# A minibinder against a DUF7684 family protein

The surface that the binder covered on its target, a DUF7684 family protein from Parvularcula marina, was a stretch of strand flanked by helices and loops. It mixed hydrophobic and aromatic side chains with many acidic ones. The 91-residue minibinder lay across it mainly with its first and third helices.

Target sequence: MDQLEYFHLPPGGTPPELSCQQPFAAVVVIKADISAEWRRSVSRWLVQSGCLYMMAWGTESSAWDDSVDHANLEAFDYDEIPDEHLVMTTWHDNEPLEDVLWFATNSLEHPVRKIARLILIDISTQERRIEIMNSIARSAD

Starting binder sequence: NKLEIAKEEFWHLFRLVKKIKFIREEIEDEDEEEEDEEEEEELEEEEEEVKEELKERFYELLEFLKEEEMSEEEKENFIKTLEYLMKKAFR

Folding the sequences together gives this model.
């Protein structure tokens, strides 16, 4: 059973240092107004850190979907992206976070890389660890 | 193995979706700087060709999944992922 790792990222903050350089999937939860420039910087960080599947939920989730796709293409100068670096992205509106977390644990495998970690990045001004952990518990039931 | 073939076809669909996004960004850049309508028309035509290929592969995969022996949960996950991809491609 994969364990979900939680990280709080305040708007404008510095993305966390991940403990190892293994491929990961990310659920990006957005509950704040975010500048386009900072969104681009976080998206580049995700791609550069080994994200292979990003699922966006919350405020302007489709913009995060586009931003990560753009960062993935940009990393290879808009040439063909090698299979081992192709980042899947989805955006989720009109569904509860619990459904997104269920989808994240049941998502398709990457064809050439094993995704070893599932992380959740809580983009908000105030840390919501307990609220988010309750949603995780409900998705597991 | 038919399940492995289905997963590989899914990744081809995903690459087509990224290509559509790239072409859309190219069109937006041409609109901002562009006085050359012919180049923009070529990009729009390319986008439609990729969308048609995506539709064809999408329906072929759906038919393949109906015939493939896999758990209902696996089918549901494939179908849900395909729905998200089509939403991205045609929004």
């Amino acid at each position: 059973m994969d364990q979900l790792e939680y990280f709080h990222l305040p708007p404008g903050g510095t993305p966390p240092e991940l403990s190892c350089q293994q491929p990961f999937a990310a659920v990006v939860v957005i509950k704040a107004d975010i500048s386009a420039e900072w969104r681009r910087s976080v998206s580049r960080w995700l791609v550069q850190s080994g994200c292979l599947y990003m699922m966006a939920w919350g405020t302007e989730s489709s913009a995060w979907d586009d931003s990560v796709d753009h960062a993935n293409l940009e990393a290879f100068d808009y040439d063909e992206i090698p299979d081992e670096h192709l980042v899947m992205t989805t955006w989720h509106d009109n569904e509860p976070l619990e459904d997104v977390l269920w989808f994240a644990t049941n998502s398709l495998e990457h064809p050439v890389r094993k995704i070893a970690r599932l992380i959740l990045i809580d983009i908000s001004t105030q840390e919501r660890r307990i609220e988010i952990m309750n949603s995780i518990a409900r998705s597991a039931d | 193995n038919k399940l492995e073939i289905a997963k590989e076809e899914f990744w081809h669909l995903f690459r087509l979706v990224k290509k559509i996004k790239f072409i859309r960004e190219e069109i937006e850049d041409e609109d901002e700087e562009e006085e050359d309508e012919e180049e923009e028309e070529e990009l729009e035509e390319e986008e439609e060709e990729v969308k048609e290929e995506l539709k064809e592969r999408f329906y072929e995969l759906l038919e393949f999944l109906k015939e493939e022996e896999m758990s209902e949960e696996e089918k549901e996950n494939f179908i849900k992922t395909l729905e998200y991809l089509m939403k991205k491609a045609f929004r």

All structures and changes in binding described here were computational predictions, not experimental observations. Each variant was made from the running best and compared with it. Replaced residues always belong to the binder.

## The first helix against the target's loops

Arg15 to Asp, in the first helix, was predicted to destabilize the complex. Arg15 had formed a salt bridge with target Asp83, hydrogen-bonded to the backbone of target Ile81 and rested on target Leu86. The variant could not be placed reliably on the target, perhaps because it brought a negative charge to an acidic loop.

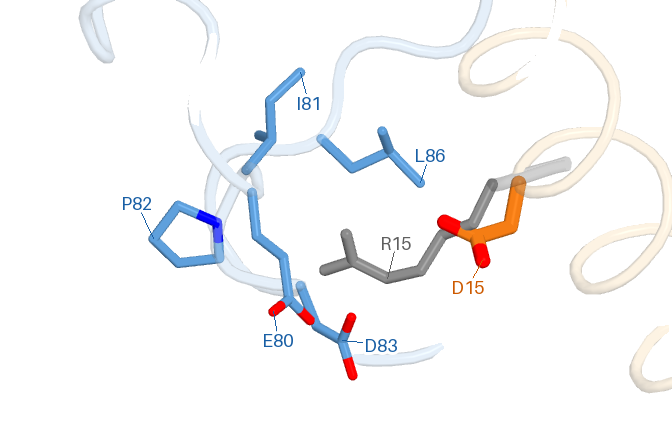
Arg15 to Asp near target Ile81, Asp83 and Leu86, with the old side chain gray, the new one orange and target residues blue. The close-ups each come from a single predicted structure, whose polar contacts are dashed; only those that persist from model to model count as bonds in the text.

Trp11 to Phe, one turn earlier, made the modelled interaction much stronger. Tryptophan had packed against target Leu86, Met88, His110 and Pro111 and hydrogen-bonded to the Glu109 backbone. Phenylalanine gave up that bond and the Met88 contact but reached Asp83, while binder Phe14 gained target Tyr53. The smaller ring may have let the helix settle more closely. This variant became the running best.

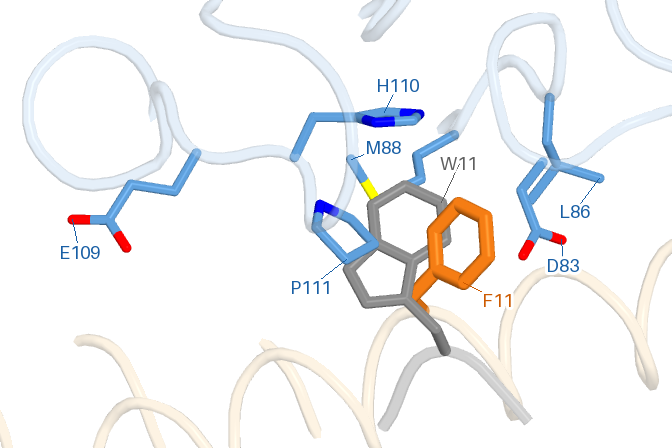
Trp11 to Phe among target Leu86, Met88, His110 and Pro111.

Lys18 to Leu, further along the helix, left the predicted stability about the same, and Lys18 was retained. Leucine still touched target Asp69 and Leu73 but lost the salt bridge to Asp69, hydrogen bonds to Asn72 and the Val87 backbone, and packing on Ile81 and Leu86. Those polar bonds may only have repaid the cost of taking a charged group out of water.

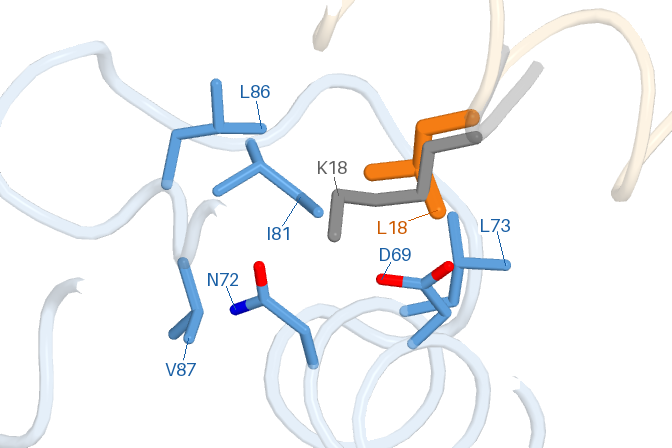
Lys18 to Leu beside target Asp69, Asn72, Leu73 and Val87.

## The central strand and its neighbours

Tyr84 to Arg, in the third helix, was expected to hurt greatly. Tyrosine had lain against target Thr90, His92, Glu95 and Phe103, hydrogen-bonding to His92 and Glu95. Arginine kept a bond to His92 and formed a salt bridge with Glu95, but the packing disappeared. Charge pairing apparently could not substitute for the ring.

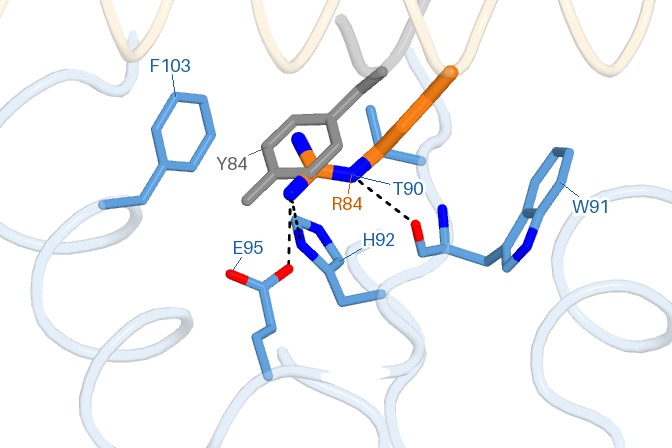
Tyr84 to Arg near target Thr90, His92, Glu95 and Phe103.

Phe11 to Ile, Glu25 to Thr and Lys87 to Ile together were predicted to destabilize the complex severely. Ile11 no longer reached target His110, and position 25 still only grazed target His70. In the third helix, Ile87 kept its packing on target Trp91 but lacked lysine's hydrogen bond to that residue's backbone and its salt bridge to Asp93. Losses on either helix could have been responsible.

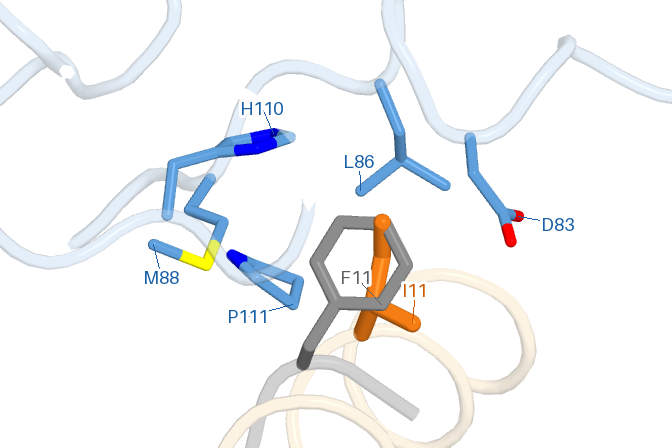
Phe11 to Ile near target Leu86, His110 and Pro111.

With Phe14 to Tyr, Lys18 to Leu and Glu25 to Asp, all in the first helix, the modelled interaction became much weaker. Phe14 had sat on target Tyr53, Met88 and Thr90. Tyrosine instead packed on Leu86 and Met88 and hydrogen-bonded to Val87 and Thr89. Leu18 touched only target Asp69, and Asp25 remained peripheral. Since Leu18 alone had been neutral, the repositioned ring was a plausible but untested cause.

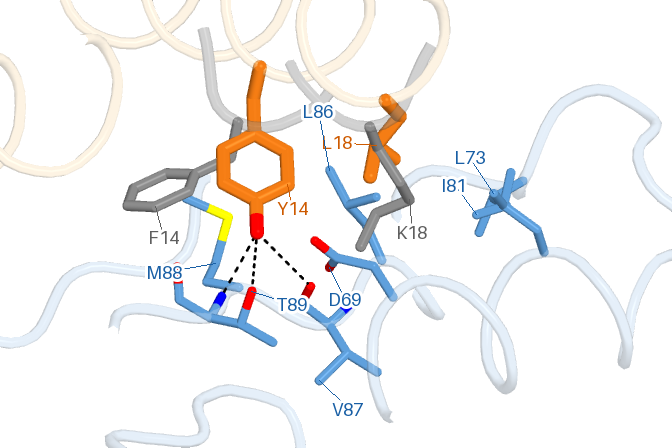
Phe14 to Tyr and Lys18 to Leu near target Asp69, Val87, Met88 and Thr89.

## The acidic loop and the nearby helix

On its own, Arg15 to Tyr was expected to hurt. The ring packed on target Ile81 and Leu86, but the Asp83 salt bridge and the backbone hydrogen bond were gone. As with aspartate, this suggested that the loop preferred arginine's charged, hydrogen-donating tip.

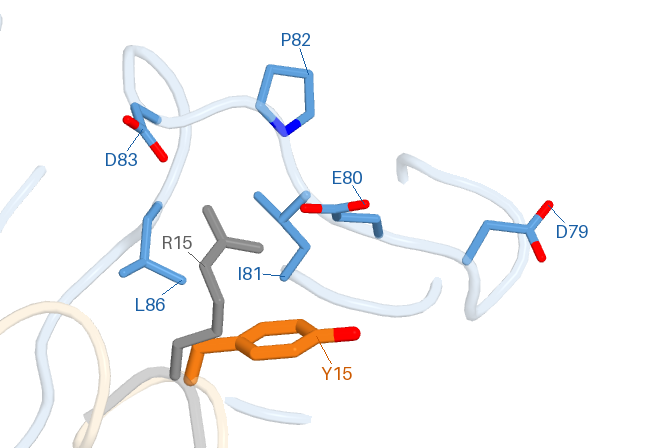
Arg15 to Tyr beside target Ile81, Asp83 and Leu86.

Combining Arg15 to Ser, Lys18 to Gln and Glu73 to Asp was predicted to be strongly destabilizing. The variant removed the charges that had paired with target Asp83 and Asp69 and shortened a third-helix residue that had leaned on target Trp102. No dependable binding arrangement emerged, so its new contacts were unknown.

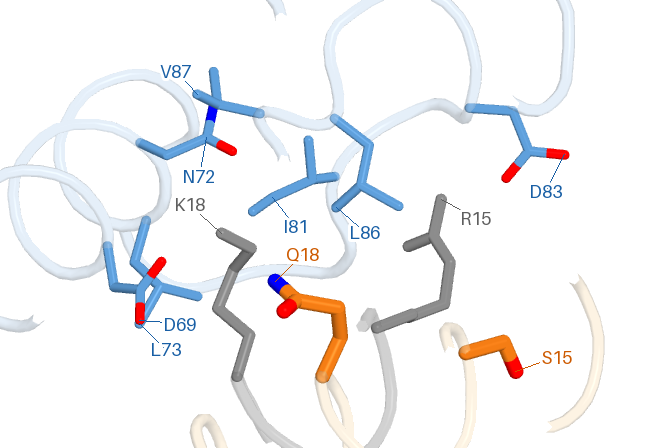
Arg15 to Ser and Lys18 to Gln near target Asp69, Ile81 and Asp83.

The modelled interaction weakened with Phe22 to Leu, Lys87 to Arg and Lys88 to Met. Leu22, in the first helix, still met target Tyr78, and Arg87 reproduced lysine's contacts. Met88, in the third helix, packed on target Trp91 in place of lysine's salt bridges to Asp65 and Asp69 and hydrogen bonds to Thr89. That lost network seemed the likeliest cause, although it was not isolated.

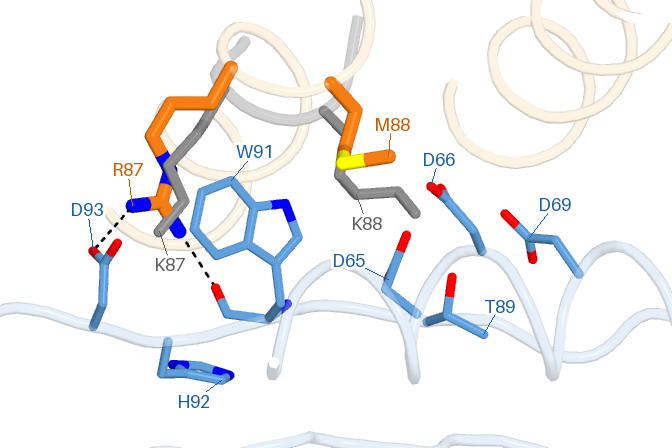
Lys87 to Arg and Lys88 to Met near target Asp65, Asp69, Thr89, Trp91 and Asp93.

Glu4 to Asp, Arg15 to Lys and Lys80 to His were expected to hurt substantially. Glu4, early in the first helix, had been near the like charge of target Glu109, whereas Asp4 made no lasting contact. Lys15 kept the salt bridge to target Asp83 but not the bond to the Ile81 backbone. His80, in the third helix, left target Trp102 and Phe103 and only brushed Glu95. Either loss may have mattered.

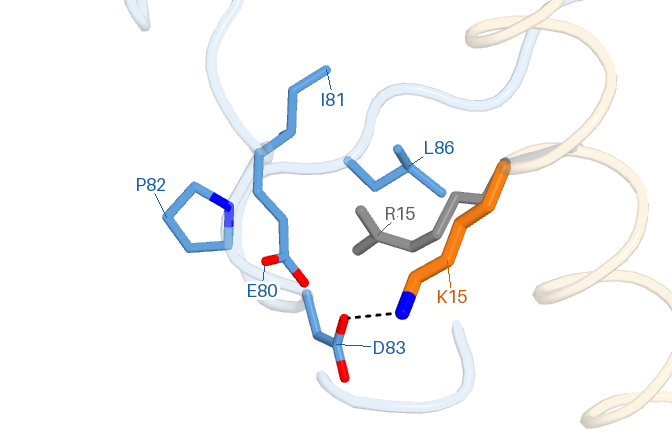
Arg15 to Lys beside target Ile81, Asp83 and Leu86.

## Across both helices

A large predicted destabilization followed Phe14 to His, Glu76 to Gly and Lys87 to Val. His14 kept target Met88 and bonded to the Thr89 backbone but lost Tyr53 and Thr90. Gly76 gave up packing on target Trp102, and glycine may also have loosened the third helix. Val87 touched target Trp91 without lysine's polar bonds.

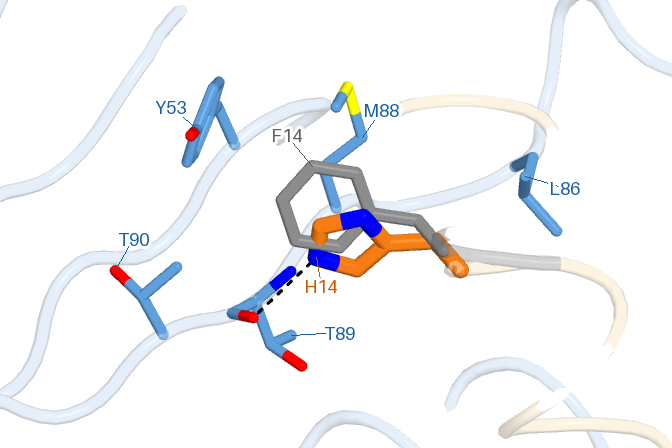
Phe14 to His near target Tyr53, Met88, Thr89 and Thr90.

Arg15 to Val, Lys21 to Ile and Lys80 to His made the modelled interaction far weaker. Val15 retained only target Leu86. Ile21, in the first helix, packed on target Asp69 and Leu73 where lysine had formed salt bridges with Asp65, Asp66 and Asp69. His80 traded aromatic neighbours for a hydrogen bond to target Glu95. The binder also shifted, possibly because its charge pairing had been stripped back.

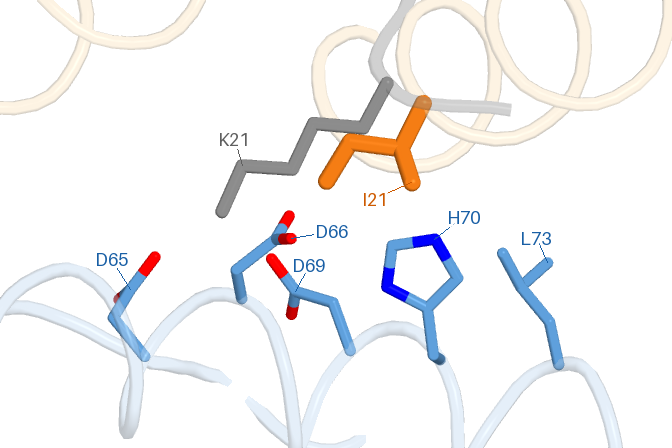
Lys21 to Ile against target Asp65, Asp66, Asp69 and Leu73.

Phe22 to Leu, Tyr84 to Glu and Lys87 to Gln were jointly expected to hurt badly. Leu22 stayed on target Tyr78. Glu84 kept target Thr90 and bonded to the Trp91 backbone but lost His92, Glu95 and Phe103, while Gln87 scarcely reached Trp91 and lost the Asp93 salt bridge. The outcome was consistent with a need for the ring at position 84.

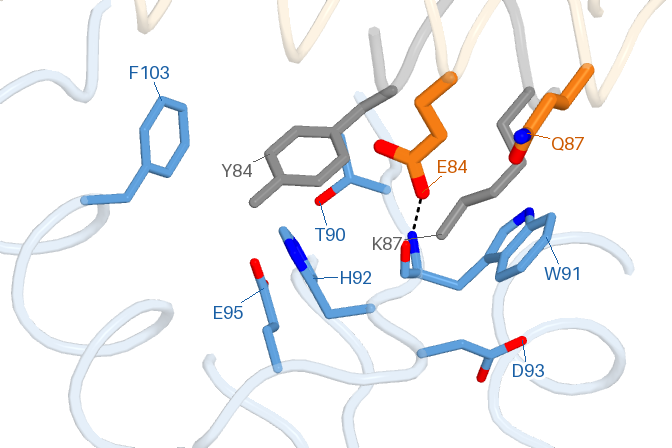
Tyr84 to Glu and Lys87 to Gln near target Trp91, His92, Asp93 and Phe103.

The complex was predicted to be much less stable with Lys21 to His, Phe22 to Leu and Lys88 to Tyr. His21 hydrogen-bonded to target Asp66 and Asp69, and Leu22 touched target Leu73 as well as Tyr78. Tyr88 bonded to target Asp65 and packed on Trp91 but lost Thr89. Neutral hydrogen bonds were probably poor substitutes for the lysines' salt bridges to the aspartate cluster.

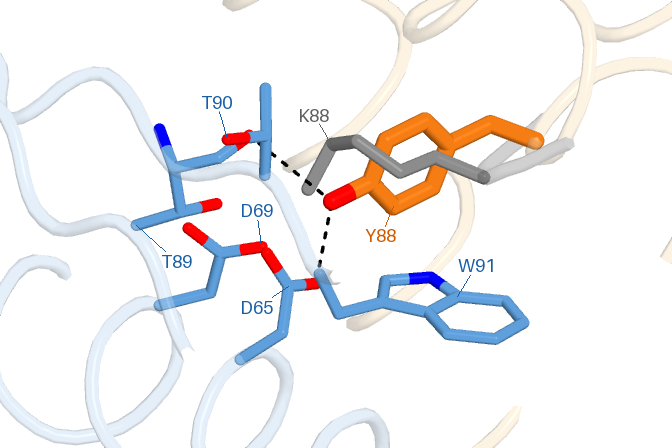
Lys88 to Tyr near target Asp65, Asp69, Thr89 and Trp91.

## The target helix bearing Trp102

Lys7 to Leu, Glu73 to Gly and Lys80 to Phe sharply weakened the modelled interaction. Leu7, in the first helix, packed on target Glu109 and Pro111 but lost the Glu109 salt bridge. Gly73 let go of target Trp102. Phe80 moved from Trp102 to His92 and kept Phe103, which binder Tyr84 no longer touched. The new ring may have crowded the tyrosine, though the other replacements could also have contributed.

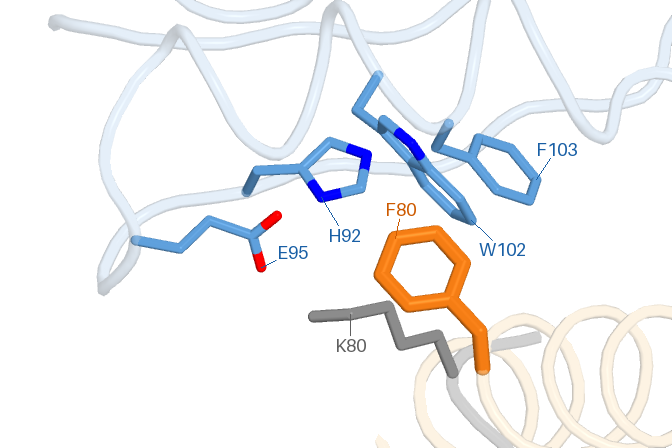
Lys80 to Phe among target His92, Trp102 and Phe103.

Phe14 to Arg, Asn77 to Gln and Lys87 to Arg were expected to hurt severely. The model found no convincing placement for this binder. Asn77, in the third helix, had packed on target Trp102 and Asn106 and hydrogen-bonded to Ser107 and the Asn106 backbone. A longer side chain may have disturbed that fit, and a charge at position 14 probably suited the patch around target Met88 poorly.

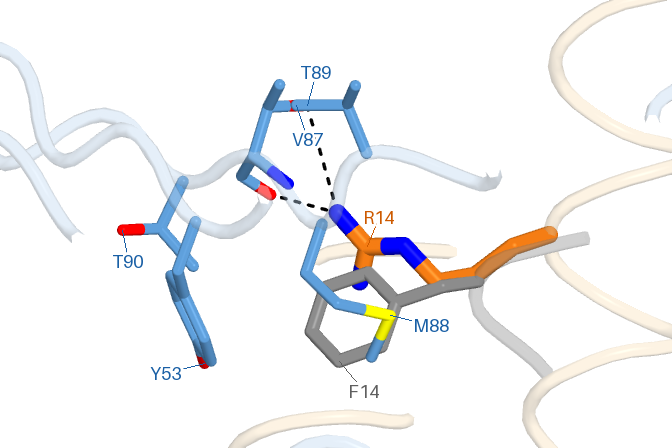
Phe14 to Arg near target Tyr53, Met88 and Thr90.

Lys18 to Leu, Asn77 to Val and Lys87 to Gln were predicted to destabilize the complex. Leu18 retained only target Asp69. Val77 packed on target Trp102, Asn106 and Ser107 without hydrogen bonds, and Gln87 kept its contacts with target Trp91 but lost Asp93. The polar losses at positions 77 and 87 were plausible causes, given that Leu18 had been tolerated alone.

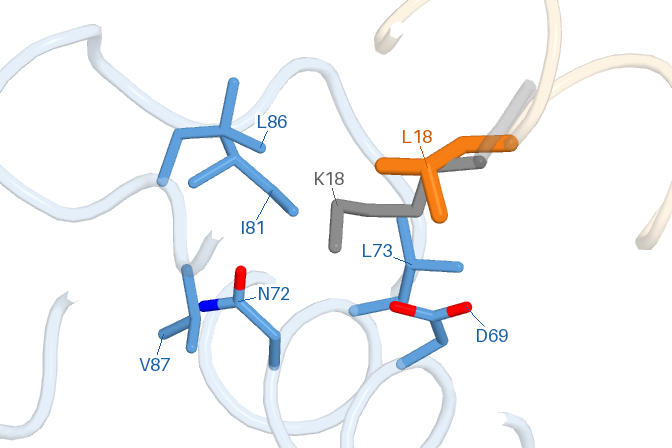
Lys18 to Leu near target Asp69, Leu73, Ile81 and Leu86.

## The target helix bearing Asp69 and His70

Phe22 to His, Glu25 to Leu and Glu76 to Lys were expected to help. His22 kept target Tyr78 and added Leu73, Leu25 packed on target His70 where glutamate had hardly reached it, and Lys76 stayed on target Trp102. Better packing at the rim and less negative charge facing an acidic target may both have contributed, but no replacement could be credited individually. This variant became the running best.

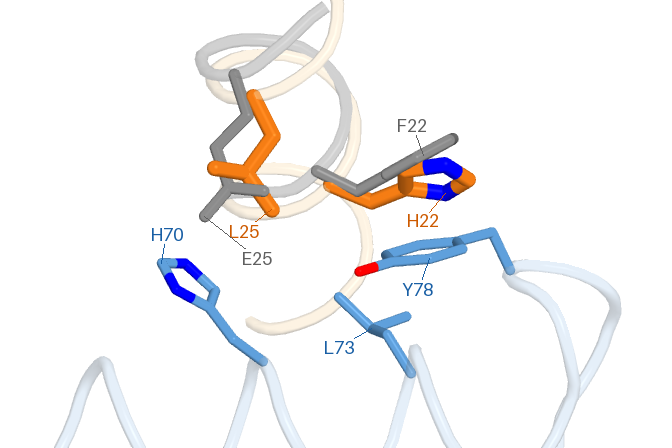
Phe22 to His and Glu25 to Leu beside target His70, Leu73 and Tyr78.

Lys21 to Arg had no appreciable effect on the modelled interaction and was not carried forward. Arginine packed on and paired with target Asp66 alone, whereas lysine had also reached Asp65 and Asp69. Keeping a positive charge near the cluster may have mattered more than the exact pairing.

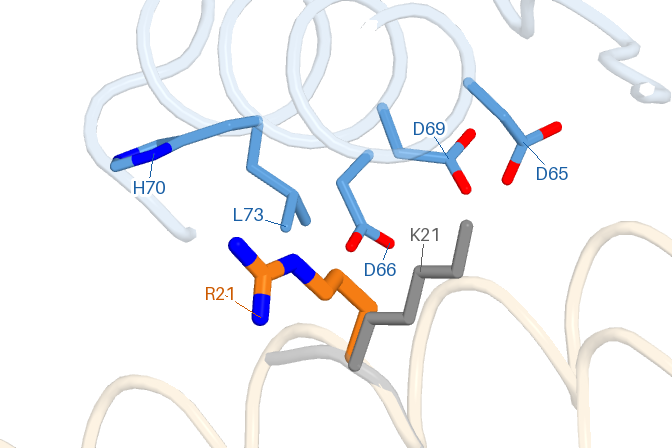
Lys21 to Arg beside target Asp65, Asp66 and Asp69.

## What the target wants from a binder

The best design overall carried Trp11 to Phe, Phe22 to His, Glu25 to Leu and Glu76 to Lys. Its interface was modelled with confidence, and it was predicted to bind far more strongly than the starting design.

Final binder sequence: NKLEIAKEEFFHLFRLVKKIKHIRLEIEDEDEEEEDEEEEEELEEEEEEVKEELKERFYELLEFLKEEEMSEEEKKNFIKTLEYLMKKAFR

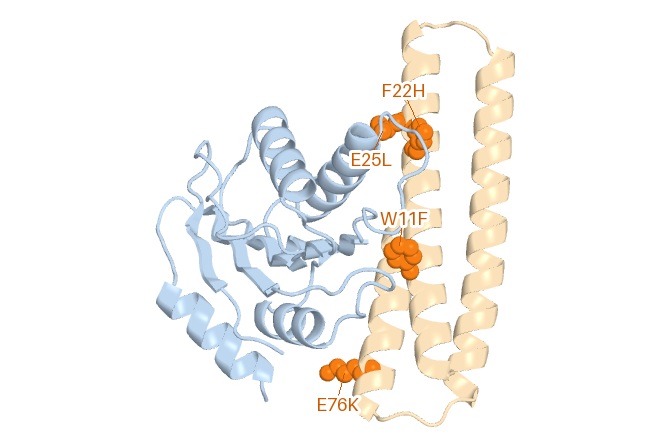
The whole final complex, with the target pale blue, the binder pale orange and side chains that differ from the start as orange spheres.

The predictions favored an aromatic core bordered by positive charges. Single replacements gave the firmest guidance: phenylalanine at binder position 11 against target Leu86, His110 and Pro111, arginine at 15 for target Asp83 and the Ile81 backbone, and tyrosine at 84 against target His92 and Phe103. Position 18 tolerated leucine, and position 21 accepted lysine or arginine.

Combined replacements, less conclusively, favored keeping binder Phe14 on target Met88, Asn77 beside target Asn106, Lys80 on target Phe103, and Lys87 and Lys88 by the target's aspartates. His22, Leu25 and Lys76 were favored as a group. The predictions argued against putting an acid at position 15, trading the core rings for charged side chains, or removing several positive charges that faced this acidic surface.